The target is a DUF2922 domain-containing protein from Clostridia, and the sequence here may be a single domain of it. The site we are considering combines a helical surface with neighbouring strands and loops.

Target sequence: MSIINQKDLVLTYKKEDDSHYSLTVADYKDGITDAEVKTGAQAILTQDIFAPGGMDLTALVSAKRVDKTTTDVSLAN

The binder is a 122-residue nanobody, whose loops CDR1, CDR2 and CDR3 sit on a supporting framework.

Starting design: QVQLVESGGGVVQPGRSLRLSCAASGFTFPVVYVGWYRQAPGKQRELVASIDIIFGYLNYADSVKGRFTISRDNSKNTMYLQMNSLKPEDTAVYYCATITYDEEYDEVYVHWGQGTQVTVSS

Residues are numbered sequentially along each chain, not by an antibody scheme. Every structure and outcome here is a computed prediction, not a laboratory measurement. Each round tests one edit on the working design, meaning the best so far.

## Round 1: p.Asp52Glu

Q: The starting design has no reliable placement on the target, so the partners of its CDR2 residue Asp52 are unknown. Would p.Asp52Glu make the binder better?

A: Probably not; it looks unchanged. Lengthening the acidic side chain leaves the placement uncertain, and Asp52 stays.

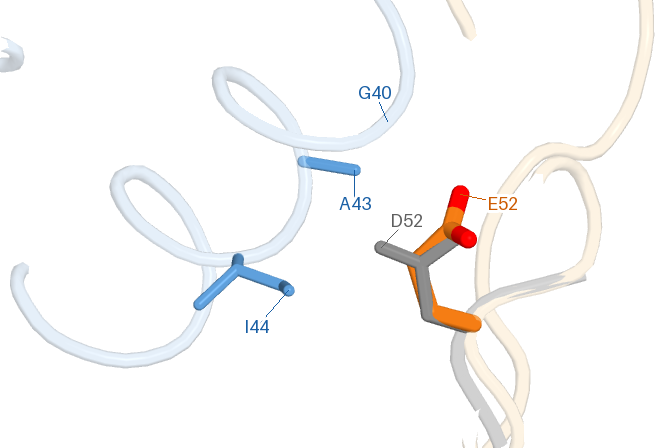
The edit p.Asp52Glu, with the old side chain gray, the new one orange, and target Gly40, Ala43 and Ile44 blue. Here and below, any dashes link polar atoms that lie close in one sampled model; the description keeps to bonds found in a majority of the models.

## Round 2: p.Asp52Arg

Q: Now reverse the charge at that position. Could you tell me whether p.Asp52Arg is likely to hurt the interaction?

A: Yes, it likely does, so we keep Asp52. A long, positive side chain may be unwelcome here, though we have no dependable contacts to show why.

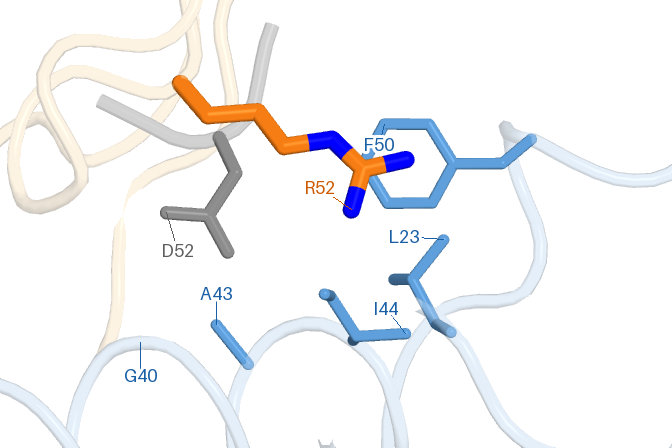
The edit p.Asp52Arg with target Leu23, Gly40, Ile44 and Phe50.

## Round 3: p.Tyr33Val

Q: In CDR1, p.Tyr33Val trades an aromatic ring, its partners also unknown, for a small branched group. How would you characterise the effect on binding?

A: Neutral: predicted binding is unaltered. The nanobody still finds no settled position, and Tyr33 remains.

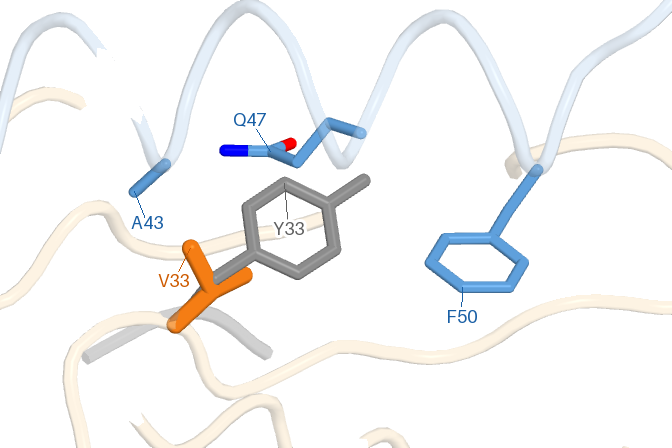
The edit p.Tyr33Val with target Ala43, Gln47 and Phe50.

## Round 4: p.Phe55Leu

Q: We cannot assign contacts to Phe55 in CDR2 either. Does the p.Phe55Leu variant bind less well than the working design?

A: No, it is predicted to bind better, and it becomes the working design. A credible complex now appears, with Leu55 against target Val25 and Gly40. Leucine keeps phenylalanine's hydrophobic character with less bulk, which may fit better where strand meets helix.

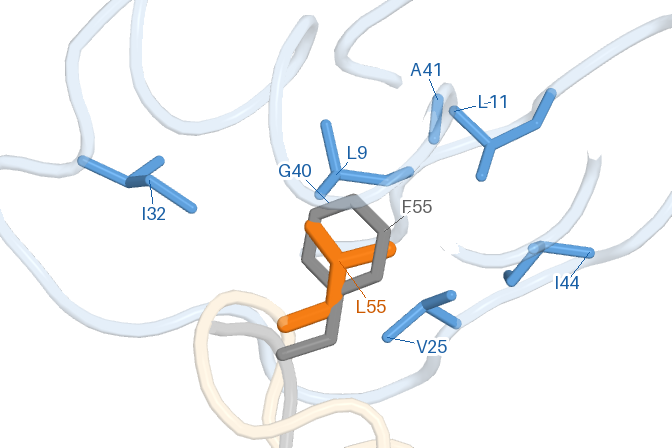
The edit p.Phe55Leu with target Val25, Gly40 and surrounding residues.

## Round 5: p.Asp52Leu

Q: We can now see binder Asp52 resting on target Gly40. Would p.Asp52Leu make the binder better?

A: Probably not; it looks worse, and we retain Asp52. The variant's placement is unreliable. Leucine is branched much like aspartate and only somewhat larger, so losing the acidic group may matter as well as adding bulk.

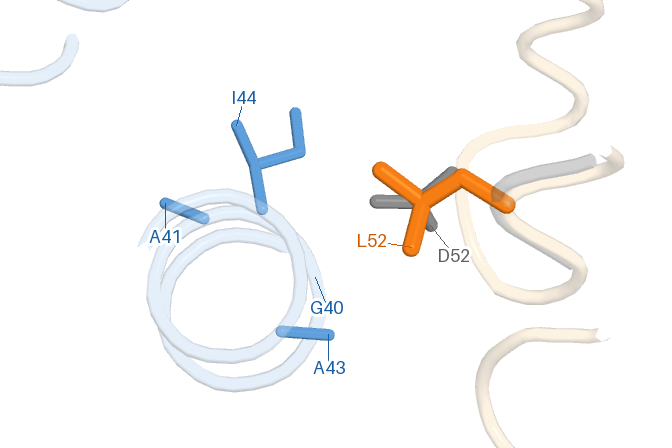
The edit p.Asp52Leu with target Gly40, Ala41, Ala43 and Ile44.

## Round 6: p.Ile54Gln

Q: Ile54 in CDR2 lies against target Glu36 and Gly40. Is p.Ile54Gln likely to hurt the interaction?

A: No, the interaction probably stays the same. Gln54 keeps those partners and reaches target Thr39. In the framework, Gln44 picks up target Pro52, while Tyr37 leaves target Ala51. The position seems to tolerate polarity, but without an improvement Ile54 stays.

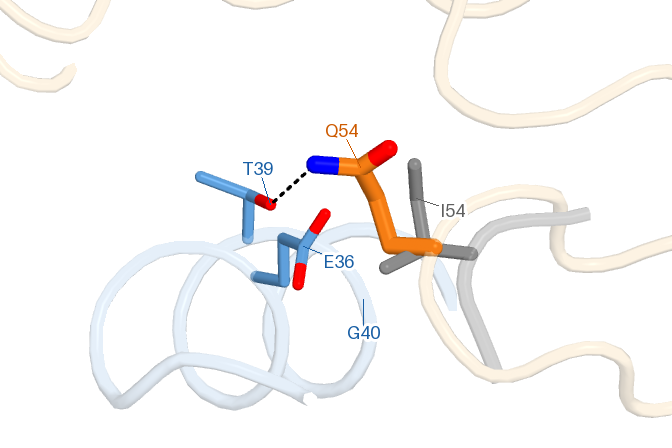
The edit p.Ile54Gln with target Glu36, Thr39 and Gly40.

## Round 7: p.Val32His

Q: Val32 in CDR1 touches target Thr39. How would you describe the effect of p.Val32His on binding?

A: Unfavourable: binding is expected to suffer. The complex is no longer well defined, perhaps because a larger, polar ring fits poorly against the helix. We keep Val32.

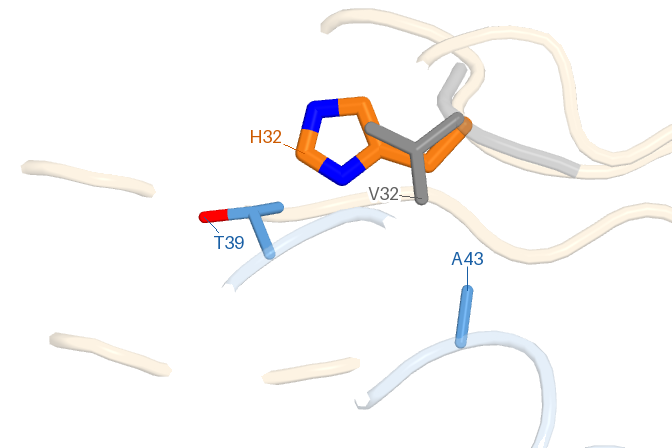
The edit p.Val32His with target Thr39 and Ala43.

## Round 8: p.Tyr57Thr

Q: Tyr57 in CDR2 covers the target's strand residues Leu23 and Val25. Does the p.Tyr57Thr variant bind less well than the working design?

A: Yes, less well by prediction, and its position on the target becomes doubtful. Threonine is probably too short to cover the hydrophobic patch that the broad ring reaches. Tyr57 stays.

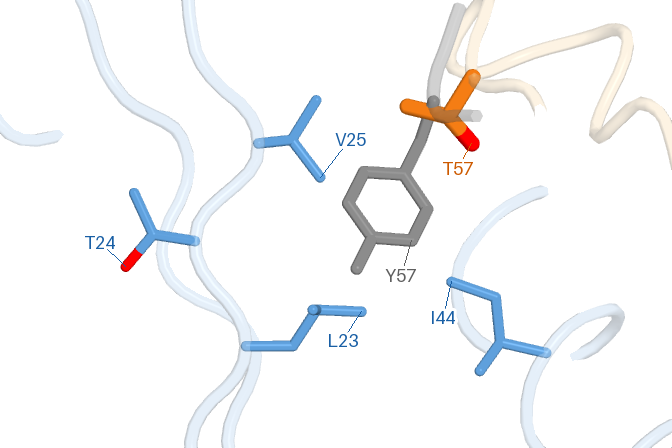
The edit p.Tyr57Thr with target Leu23, Thr24, Val25 and Ile44.

## Round 9: p.Ile54Val

Q: Return to binder Ile54, beside target Glu36 and Gly40. Would removing one carbon with p.Ile54Val improve the binder?

A: Probably not; it looks much the same. Val54 keeps target Glu36 but loses Gly40, and binder Gln44 meets target Pro52. Reaching the glycine from here appears dispensable. We continue with Ile54.

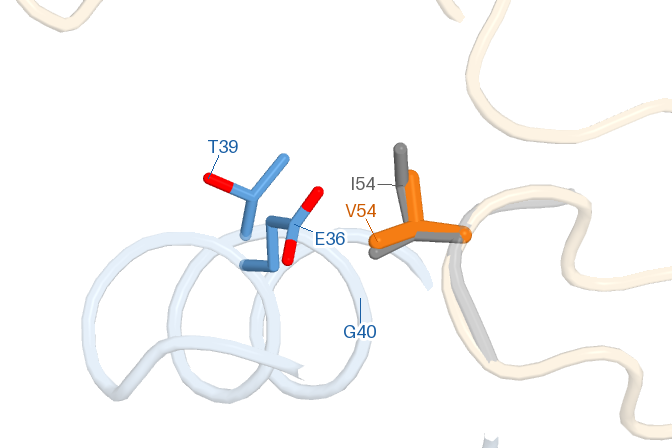
The edit p.Ile54Val with target Glu36, Thr39 and Gly40.

## Round 10: p.Val110Gln

Q: Val110 in CDR3 leans on target Phe50. Could you say whether p.Val110Gln is likely to harm the interaction?

A: No, it probably makes little difference. Gln110 still meets that ring, plausibly through the carbons of its side chain, and binder Gln44 again gains target Pro52. Val110 is retained.

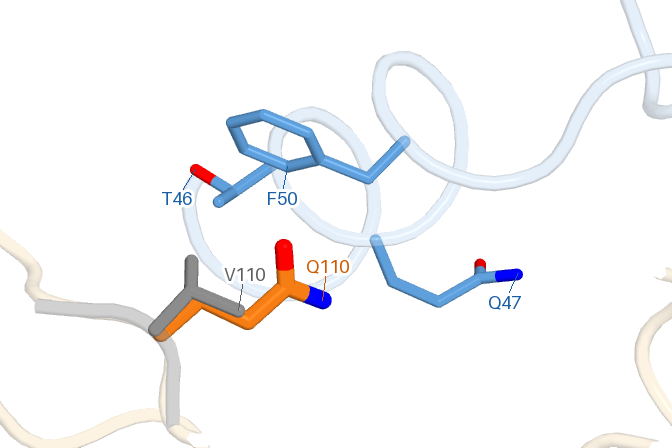
The edit p.Val110Gln with target Thr46, Gln47 and Phe50.

## Round 11: p.Asp106Ile

Q: Asp106 in CDR3 forms a salt bridge with target Lys38. What effect does p.Asp106Ile have on binding?

A: A neutral one: modelled binding is about the same. Ile106 has no lasting target partner, binder Val108 slips from target Thr46, and binder Gln44 gains target Pro52. The salt bridge may be worth little, as often happens when water competes for both charges. Asp106 stays.

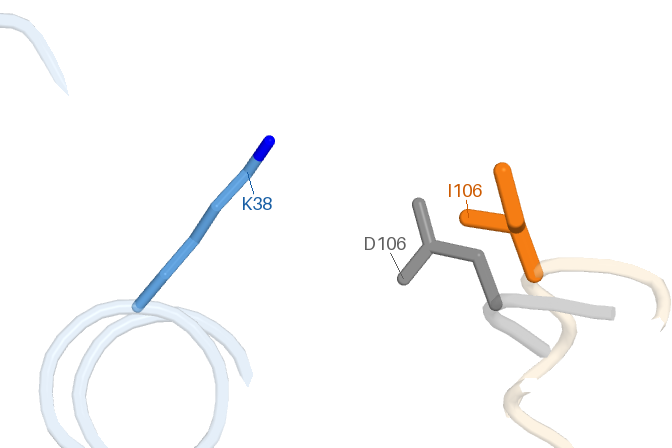
The edit p.Asp106Ile with target Lys38.

## Round 12: p.Leu55Gln

Q: Binder Leu55 sits against target Val25 and Gly40. Does the p.Leu55Gln variant bind less well than the working design?

A: Yes, it is predicted to bind far less well, and it cannot be placed with confidence. Glutamine is close to leucine in size, so the likely cost is burying a polar amide against a nonpolar surface. We keep Leu55.

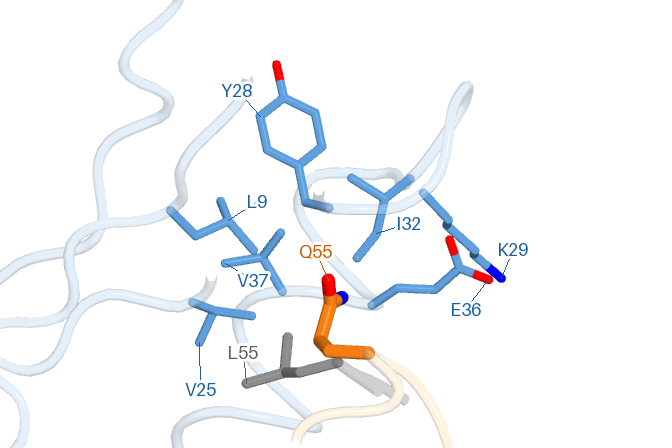
The p.Leu55Gln variant laid onto the earlier design's pose, with target Leu9, Val25, Ile32 and Val37 among the residues drawn.

## Round 13: p.Tyr33Leu

Q: In the working design, binder Tyr33 rests on target Gln47. Would p.Tyr33Leu make the binder better?

A: Probably, yes, and the edit is carried forward. Leu33 touches target Ala43 as well as Gln47, and binder Ser50 gains a hydrogen bond to that glutamine. Leucine may fit the helix more snugly than the ring does. Valine in round 3 may be too short, but that comparison lacks Leu55, so we cannot be sure.

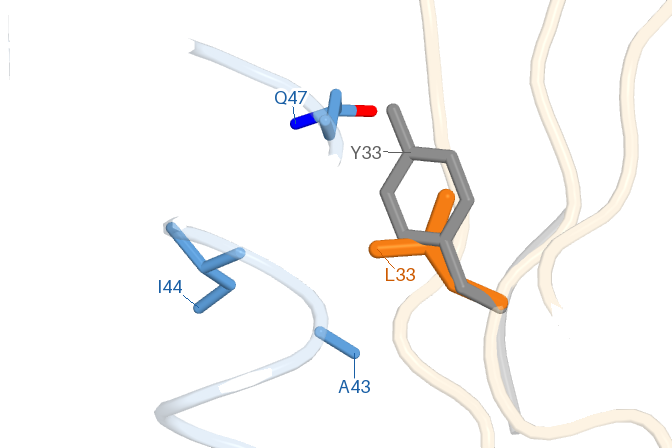
The edit p.Tyr33Leu with target Ala43, Ile44 and Gln47.

## Round 14: p.Tyr101Met

Q: Tyr101 in CDR3 contacts target Thr39. Would you expect p.Tyr101Met to hurt the interaction?

A: No, the interaction probably holds steady. Met101 keeps the contact, binder Val32 gains target Ala43, and binder Glu103 hydrogen-bonds to target Thr39. The ring seems unnecessary, yet the added contacts bring no clear benefit, so Tyr101 remains.

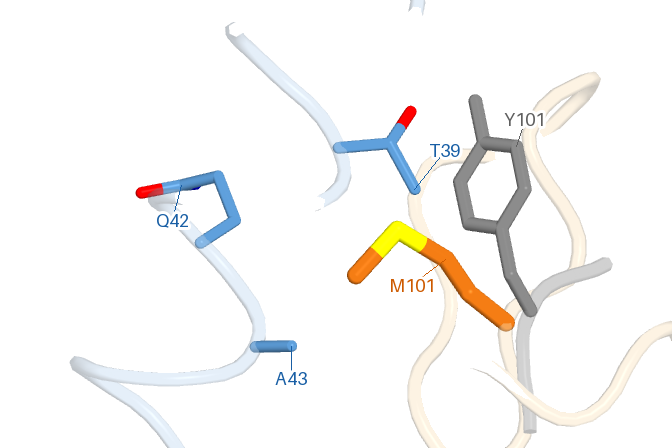
The edit p.Tyr101Met with target Thr39, Gln42 and Ala43.

## Round 15: p.Ser50Gly

Q: Ser50 in CDR2 hydrogen-bonds to target Gln47. How would you characterise the effect of p.Ser50Gly?

A: Neutral: computed binding is essentially unaltered. Gly50 only grazes target Gln47. Binder Tyr37 moves its hydrogen bond to that glutamine's backbone, and binder Asp52 gains target Ile44. These adjustments may offset the missing hydroxyl. Ser50 stays.

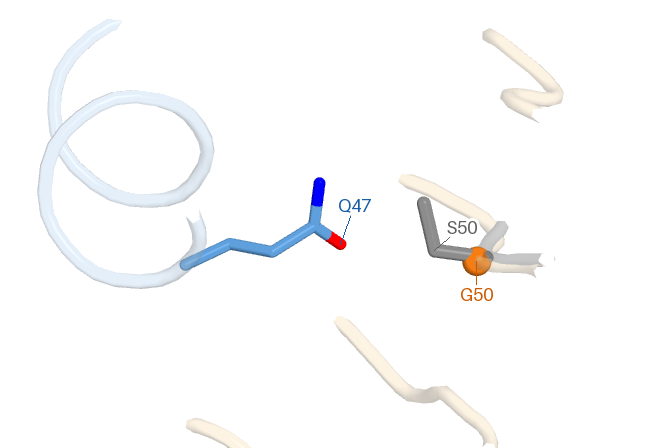
The edit p.Ser50Gly with target Gln47.

## Round 16: p.Val108Asp

Q: Val108 in CDR3 makes only glancing contact with target Thr46. Does the p.Val108Asp variant bind less well than the working design?

A: No, it is expected to bind better, and we adopt it. Asp108 both rests against target Thr46 and hydrogen-bonds to it. The likely advantage is a polar partner for threonine, which valine's side chain cannot supply.

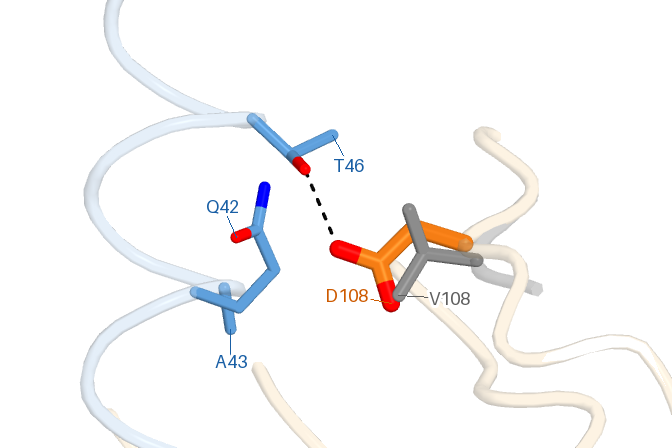
The edit p.Val108Asp with target Gln42, Ala43 and Thr46.

## Round 17: p.Asp52Trp

Q: Binder Asp52 still lies on target Gly40. Would p.Asp52Trp improve the binder?

A: Probably not; it looks far worse. Trp52 reaches target Leu23 and Ile44, and binder Ile54 gains target Thr39, but binder Tyr37 loses both its hydrogen bond and its packing with target Gln47. The large ring may wedge the surfaces out of alignment while also removing the acid. We keep Asp52.

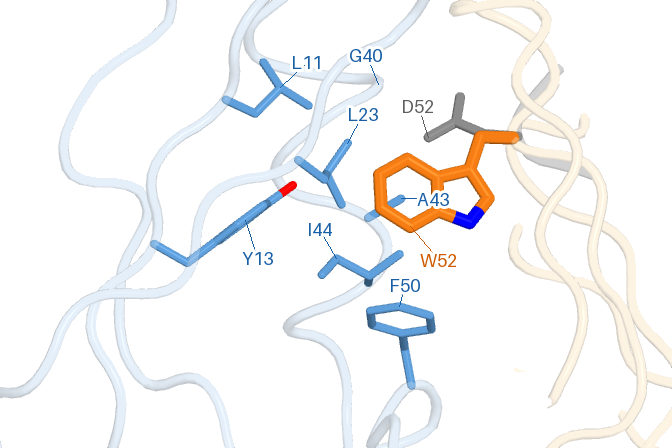
The edit p.Asp52Trp with target Leu23, Gly40, Ile44 and surrounding residues.

## Round 18: p.Asp108Tyr

Q: Binder Asp108 touches and hydrogen-bonds to target Thr46. Could you tell me whether p.Asp108Tyr is likely to hurt the interaction?

A: No, it probably stays the same. Tyr108 instead hydrogen-bonds to the backbone of target Thr39 and lies along Gln42 and Ala43, while binder Tyr37 loses its packing against target Gln47. This suggests that a hydrogen bond to the helix matters more here than charge. Asp108 stays.

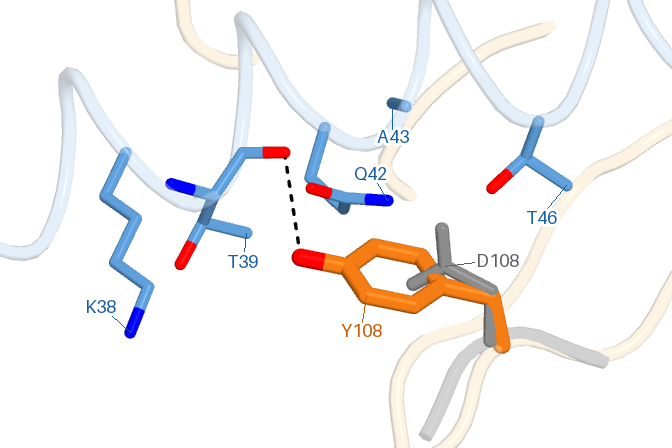
The edit p.Asp108Tyr with target Thr39, Gln42, Ala43 and Thr46.

## Round 19: p.Val110His

Q: Binder Val110 remains against target Phe50. What is the effect of p.Val110His on binding?

A: Neutral: predicted binding is much the same. His110 keeps the contact, while binder Tyr37 no longer packs against target Gln47. As with glutamine, the position appears permissive. We keep Val110.

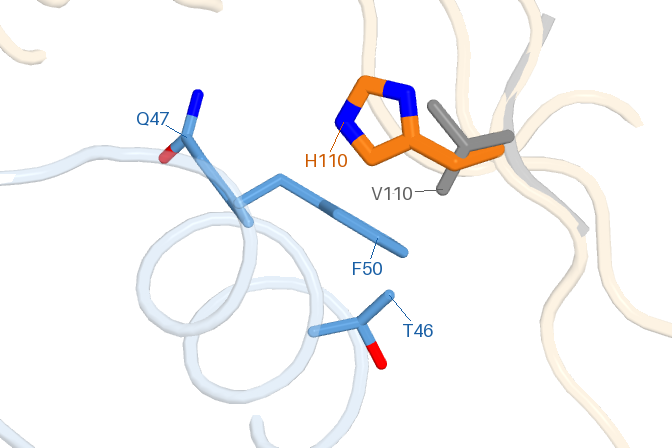
The edit p.Val110His with target Thr46, Gln47 and Phe50.

## What the predictions favour

The best design overall carries p.Phe55Leu, p.Tyr33Leu and p.Val108Asp. It ranks far above the start, although its interface is predicted with only moderate confidence.

Final design: QVQLVESGGGVVQPGRSLRLSCAASGFTFPVVLVGWYRQAPGKQRELVASIDIILGYLNYADSVKGRFTISRDNSKNTMYLQMNSLKPEDTAVYYCATITYDEEYDEDYVHWGQGTQVTVSS

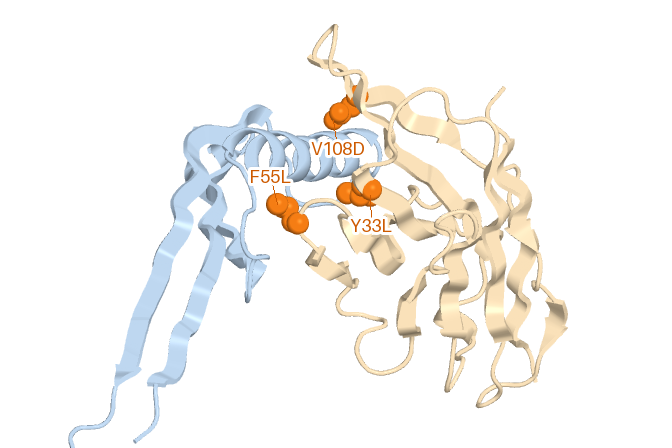
The whole final complex, with the target pale blue, the binder pale orange, and side chains that differ from the start as orange spheres.

The predictions favour a medium-sized hydrophobic side chain, leucine, at binder position 55, against target Val25 and Gly40, and at position 33, against target Ala43, Ile44 and Gln47. At binder position 108 they favour a side chain that can hydrogen-bond to the helix, with aspartate and tyrosine performing alike. They also favour keeping the binder's acidic Asp52, small Val32 and aromatic Tyr57.

Binder Tyr37, Leu47, Ile99 and Trp112 gather around target Gln47 and Phe50, but no edit tests their preferences. Binder positions 50, 54, 101, 106 and 110 tolerate the replacements tried without improving.

In the binder, the predictions argue against a polar amide at 55 and tryptophan at 52 above all. They also disfavour arginine or leucine at 52, histidine at 32 and threonine at 57. This target seems to reward side chains matched to the local space and polarity more than extra bulk or additional contacts.